The target is endoribonuclease YbeY from the Patescibacteria group.

Target sequence: MTIVEYNNFTIQRRTKGTIPNVPFLELKNALLGKKYELSLVFPTLKESIELHTAWKNKSNPVNILSFPLDDNEGEIFITLSKARSEARKYGRTYHNHLIFLFIHGCLHLKGMVHGDKMEEAEKFWCSKFFI

Starting minibinder sequence: EEEEEEEATEEEKQRRAVAVLLIFLRRAFDQIRSQAKNSESYRRAFRRFLILLVLLLLVAAGAARVKFYDSDGGAYVVVSPGDQ

All structures and binding outcomes here are computed predictions, not measurements.

## Trial 1: Val77Leu

The binder with Val77Leu, in its second strand, is predicted to bind more avidly than the starting design. Valine has no steady contact, whereas leucine rests against target Leu65 and Phe67 and forms a backbone hydrogen bond with Ser66. The longer side chain may help seat the strand, though the whole pose also shifts. This variant becomes the incumbent, the design that further changes build on.

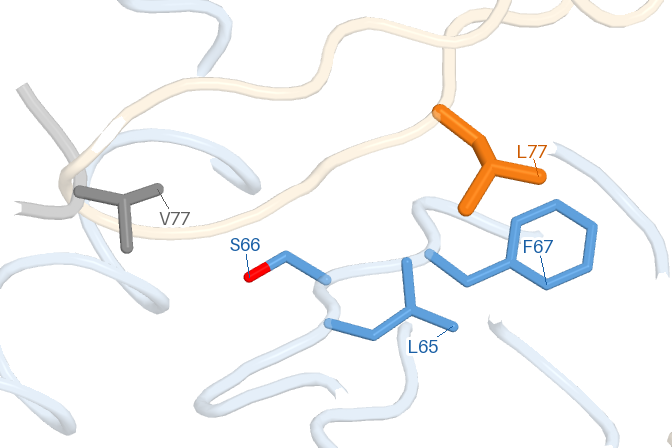
Val77Leu near target Leu65, Ser66 and Phe67, with the old binder laid onto the new pose, the old side chain gray, the new one orange and target residues blue. In every panel, a dashed line is a polar contact in that particular model; the discussion ignores those that don't recur across predictions.

## Trial 2: Phe68His and Ser71Leu

With Phe68His and Ser71Leu, both in the first strand, the binder's predicted hold is far weaker. His68 still touches target Trp55 and adds Lys56, while Leu71 trades a hydrogen bond to target His114 for packing against His104 and His114. A more polar neighbor for Trp55 or the lost hydroxyl could be responsible. Neither change is kept.

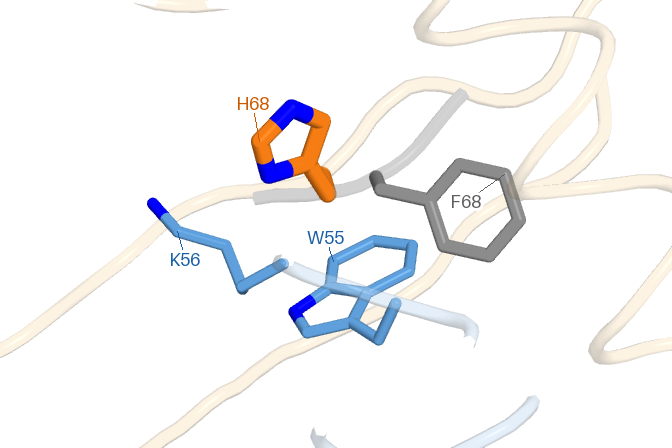
Phe68His beside target Trp55 and Lys56.

## Trial 3: Phe24Met

Taken on its own, Phe24Met in the first helix appears to favor binding in the model. Phenylalanine touches target Leu51, Leu65, Phe67, Glu75 and Phe77; methionine retains only Phe67 and Glu75. However, binder Val20 and Phe68 now reach target Phe67, so the flexible side chain may let its neighbors settle. This is the new incumbent.

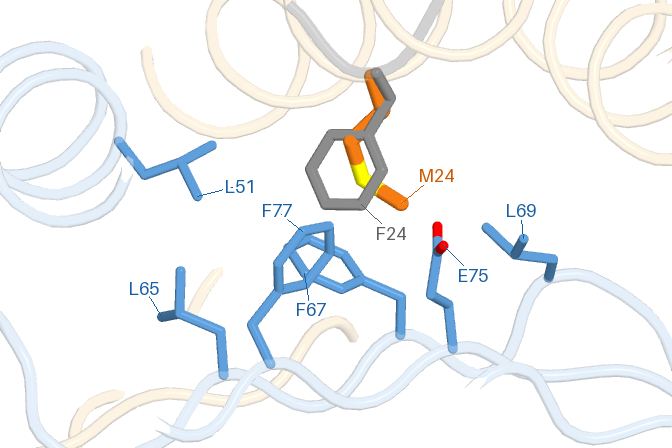
Phe24Met among target Leu51, Leu65, Phe67, Glu75 and Phe77.

## Trial 4: Leu52Arg and Tyr76Glu

The binder with Leu52Arg in the second helix and Tyr76Glu in the second strand is expected to bind far less avidly than the incumbent. Leu52 only grazes target Leu69, while arginine forms salt bridges with Glu73 and Glu75. Binder position 76 leaves target His108 and Val113 for Trp55, and the pose shifts. Losing the aromatic ring may outweigh the new charge pairs, although neither change is tested alone.

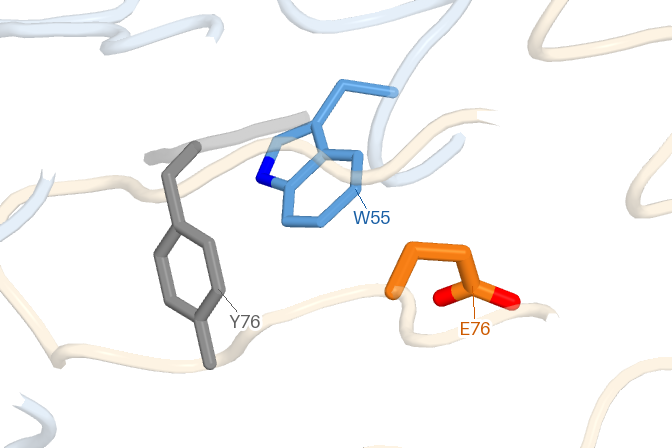
Tyr76Glu near target Trp55, with the old binder laid onto the new pose.

## Trial 5: Arg44Tyr and Ser71Thr

In the variant with Arg44Tyr and Ser71Thr, the modelled hold is much weaker. From the second helix, Arg44 forms a salt bridge with target Glu37 and hydrogen bonds with Thr10 and the Tyr6 backbone; tyrosine merely leans on Ile3 and Thr10. Binder position 71 switches its hydrogen bonding from target His104 and His108 to His114. The lost arginine network is a plausible cause, but threonine may contribute.

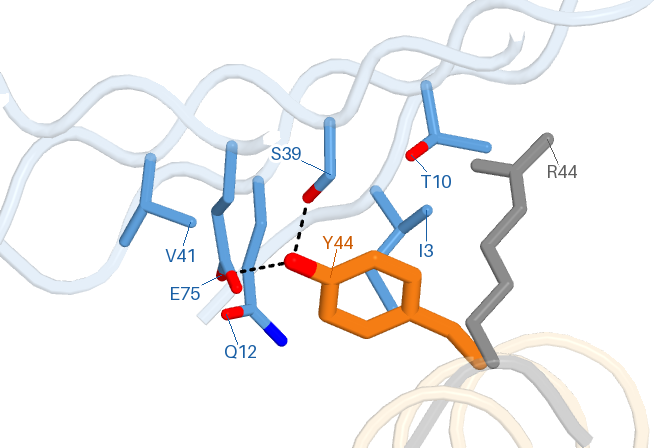
Arg44Tyr near target Ile3, Thr10 and Gln12, with the old binder superimposed on the new pose.

## Trial 6: Leu77Met

By itself, Leu77Met is predicted to disfavor binding. Both residues touch target Phe67 and make the backbone hydrogen bond with Ser66, so these contacts do not explain the difference. Branched leucine may simply fit better, and it stays.

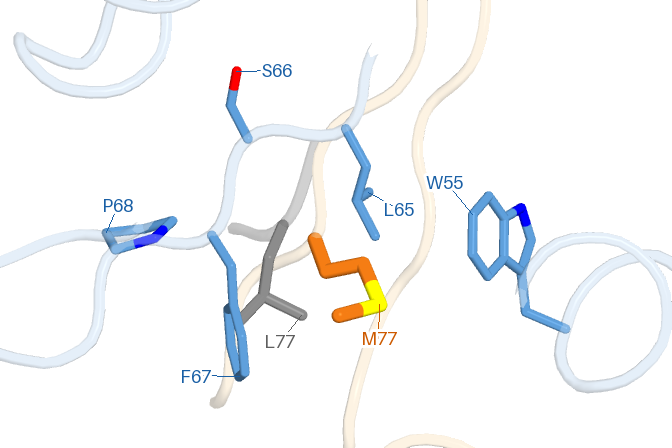
Leu77Met beside target Trp55, Ser66 and Phe67.

## Trial 7: Gly74Lys

The binder with Gly74Lys, in the second strand, is expected to bind less avidly than the incumbent. Lysine reaches target Ile64 and His104 and forms a salt bridge with Glu86, but glycine's backbone hydrogen bond to target Asn63 disappears. Glycine may permit a backbone shape worth more than the added contacts.

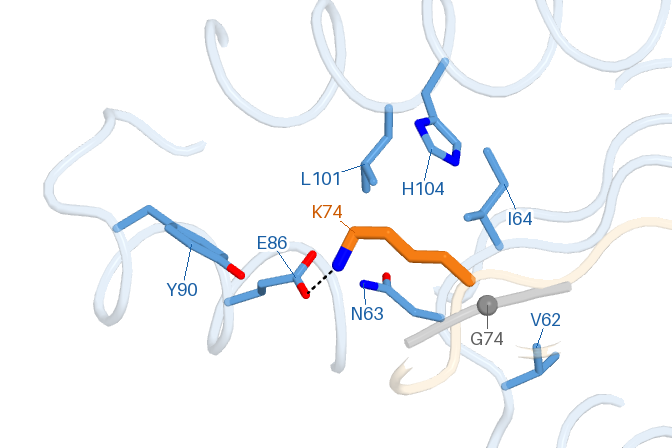
Gly74Lys among target Asn63, Ile64, Glu86 and His104.

## Trial 8: Asp72Gln

In the Asp72Gln variant, the binder's computed hold is weaker. Asp72, in the loop between the strands, lies near the like-charged target Glu122, so a neutral replacement might seem helpful. Yet it also touches target His104 and hydrogen-bonds through the backbone to Asn63, while glutamine only brushes Asn63, Glu86 and Tyr90. Losing that anchoring probably outweighs any relief from repulsion.

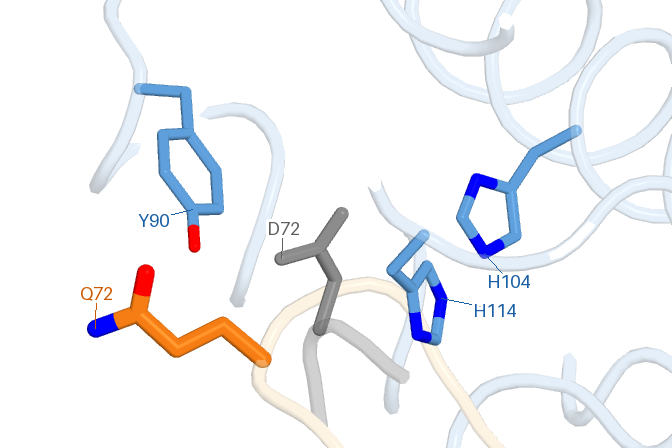
Asp72Gln near target Tyr90, His104 and His114.

## Trial 9: Arg44Lys and Leu77Thr

Taken together, Arg44Lys and Leu77Thr appear to disfavor binding in the model. Lys44 pairs with target Glu5 and Glu37 and keeps the bond to the Tyr6 backbone, but loses the one to Thr10. Thr77 gives up both target Ser66 and Phe67, and the pose shifts. Threonine's resemblance to the original valine makes it a suspect, though the two effects cannot be separated.

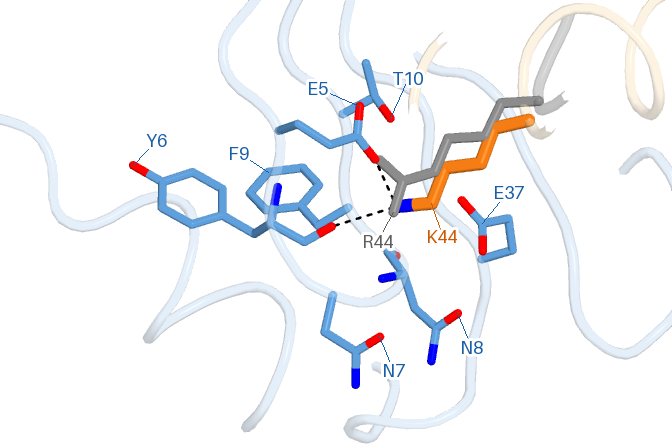
Arg44Lys among target Glu5, Tyr6, Thr10 and Glu37.

## Trial 10: Arg16Tyr

The binder with Arg16Tyr, in the first helix, is predicted to bind far less avidly than the incumbent. Arginine lies against target Trp55, and tyrosine touches Ala54 and Lys56 as well. Elsewhere, binder Phe68 loses target Phe67, and binder Arg48 switches its salt bridge from Glu75 to Glu73. These contacts do not readily explain so large a drop.

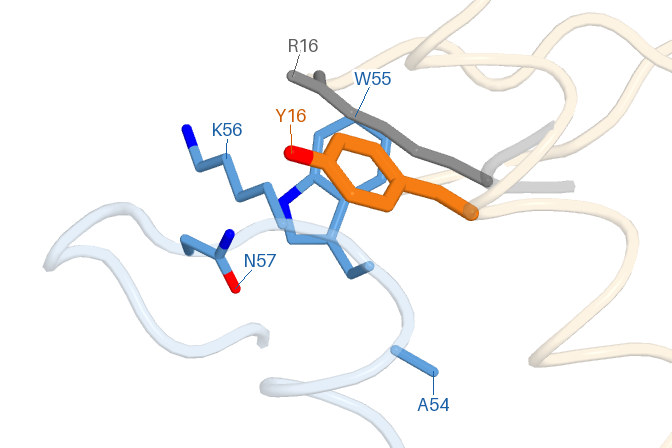
Arg16Tyr beside target Ala54, Trp55 and Lys56.

## Trial 11: Ile23Val and Ala75Ser

With Ile23Val in the first helix and Ala75Ser in the second strand, the predicted hold is far weaker. Val23 preserves the contacts with target Glu50 and Leu51. Ser75, however, loses alanine's backbone hydrogen bonds to target Ile64 and Ser66 and scarcely reaches Trp55. Disrupted strand pairing seems the likelier cause, though valine is not ruled out.

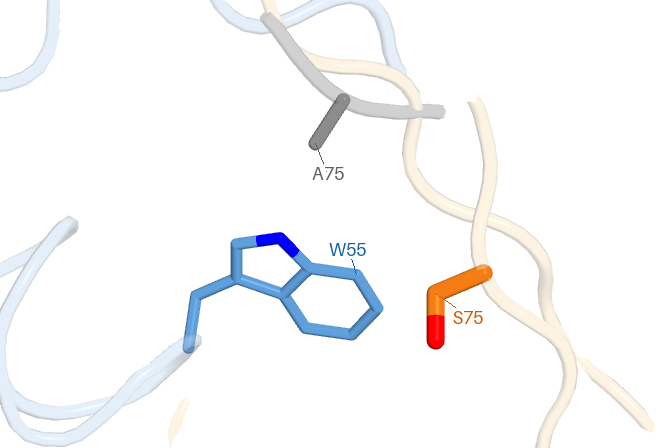
Ala75Ser near target Trp55, with the old binder laid onto the new pose.

## Trial 12: Val20Ile

On its own, Val20Ile in the first helix is computed to disfavor binding. Isoleucine keeps valine's contacts with target Ala54, Trp55 and Phe67 and adds Leu51. No lost contact accounts for the result; perhaps the extra carbon crowds a space that valine already fills.

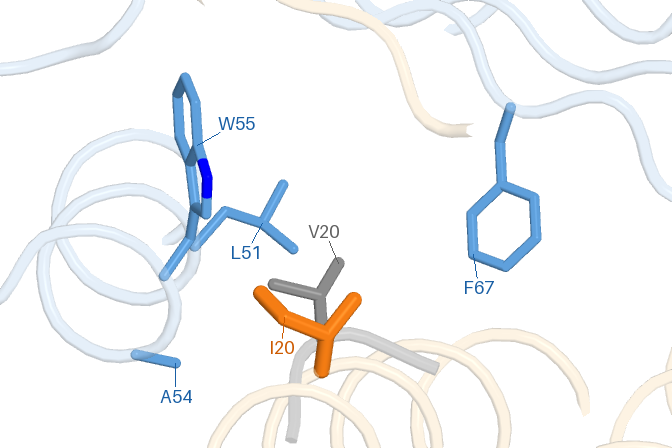
Val20Ile among target Leu51, Ala54, Trp55 and Phe67.

## Trial 13: Gln31Glu and Phe68Leu

The binder with Gln31Glu, in the first helix, and Phe68Leu is expected to bind more avidly than the incumbent. Glu31 keeps the hydrogen bond to target Gln12 despite lying near the like-charged Glu75, and Leu68 still touches target Trp55 and Phe67. Binder Met24 gains target Phe77, and binder Tyr76 gains a hydrogen bond to the His114 backbone. The benefit may therefore be indirect, and neither change can claim it alone. Both enter the incumbent.

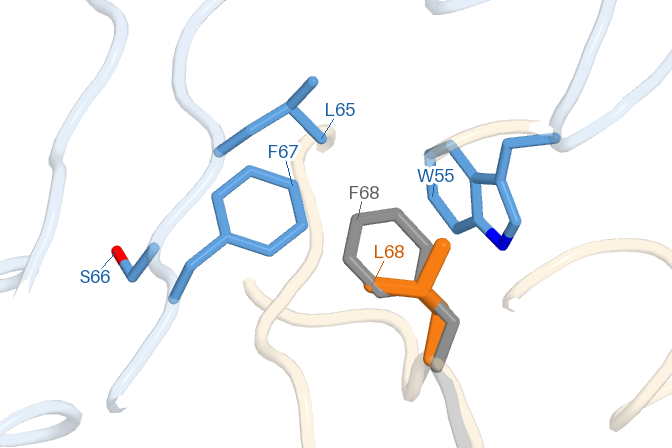
Phe68Leu beside target Trp55, Leu65 and Phe67.

## Trial 14: Gly74Lys

When Gly74Lys is made in the updated incumbent, the modelled hold is weaker. Lysine again touches target Ile64 and pairs with Glu86, while the backbone bond to Asn63 is lost. Seeing the same trade in two backgrounds strengthens the inference that backbone geometry matters here.

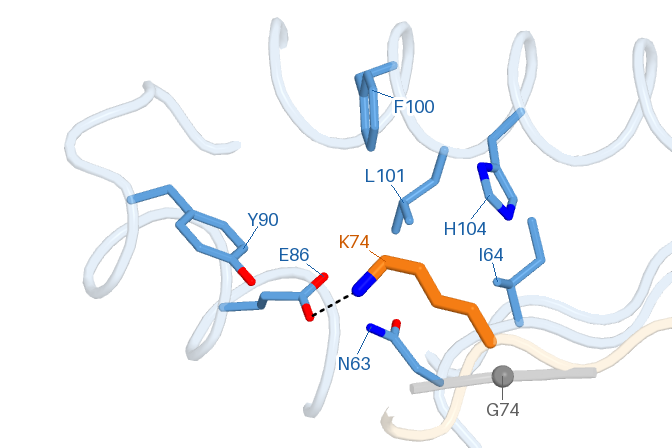
Gly74Lys near target Asn63, Ile64 and Glu86.

## Trial 15: Tyr76His

Taken alone, Tyr76His is predicted to disfavor binding strongly. Tyrosine lies against target His108 and Val113 and hydrogen-bonds to the His114 backbone. Histidine keeps His108 and picks up Ser66 but loses the other two, suggesting that tyrosine's reach and hydroxyl both serve this site.

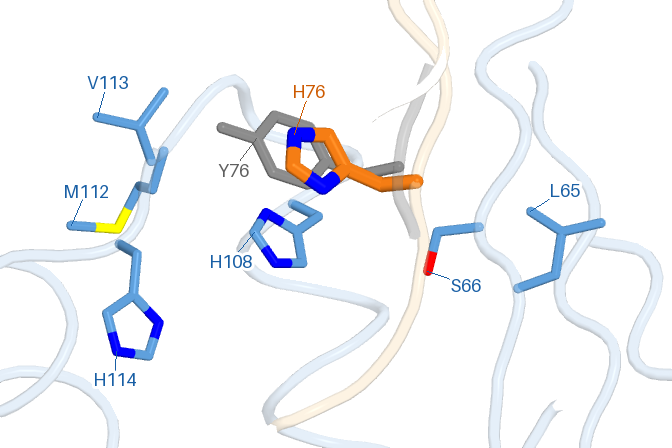
Tyr76His among target Ser66, His108, Val113 and His114.

## Trial 16: Ala75Gly

The binder with Ala75Gly is expected to bind about as avidly as the incumbent. Glycine loses the contact with target Trp55 but preserves the backbone hydrogen bonds to Ile64 and Ser66. Together with the serine variant, this suggests that strand pairing matters more than the methyl group. Alanine stays.

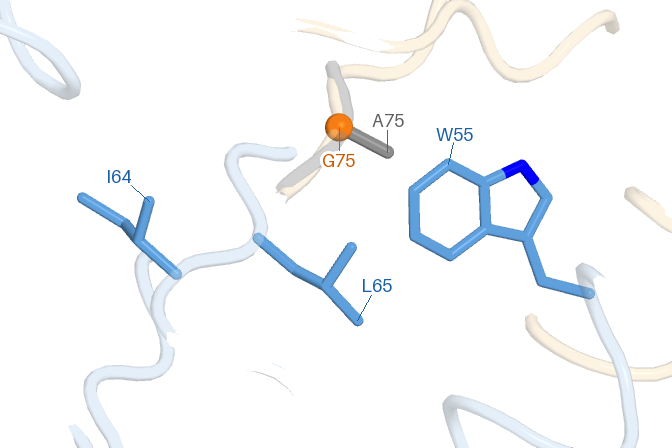
Ala75Gly beside target Trp55, Ile64 and Leu65.

## The resulting design

The best design comes from trial 13 and carries Phe24Met, Gln31Glu, Phe68Leu and Val77Leu. It is predicted to bind far better than the starting design, and its interface is modelled with confidence.

Final sequence: EEEEEEEATEEEKQRRAVAVLLIMLRRAFDEIRSQAKNSESYRRAFRRFLILLVLLLLVAAGAARVKLYDSDGGAYLVVSPGDQ

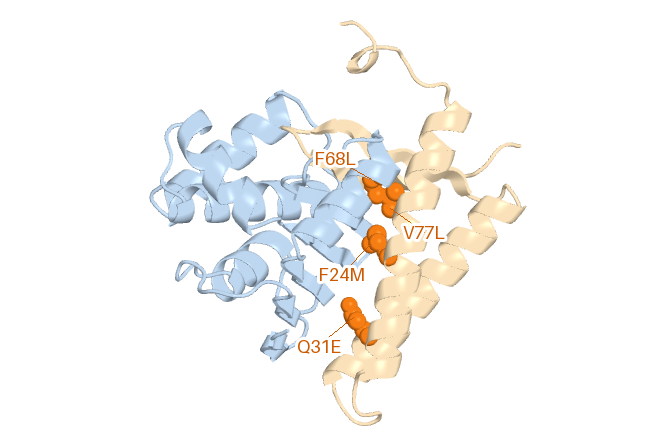
The whole final complex, with the target pale blue, the binder pale orange and side chains that differ from the start as orange spheres.

## What this target wants from a binder

The predictions favor a binder strand that pairs with the target backbone at Ile64 and Ser66. Along that strand they prefer glycine at 74, alanine or glycine at 75, tyrosine at 76 reaching toward target His108, Val113 and His114, and leucine at 77 against target Phe67.

Around target Trp55, Phe67 and Phe77, they favor moderately sized hydrophobic side chains: binder Val20, Met24 and Leu68, the last supported only in combination with Glu31. At binder position 16, beside Trp55, arginine is strongly preferred to tyrosine.

Polar contacts complete the modelled interface. Binder Arg44, Arg47 and Arg48 meet an acidic surface formed by target Glu5, Glu37, Glu73 and Glu75. Binder Arg26 and Asp70 pair with target Glu50 and Lys56, respectively, while binder Ser71 bonds to the target's histidine cluster and Asp72 holds the loop against target Asn63.

The predictions argue against disturbing the backbone hydrogen bonds, shortening binder Tyr76, or adding bulk just to gain contacts. At binder positions 16, 20 and 74, the replacements touch more of the target yet are expected to bind less well.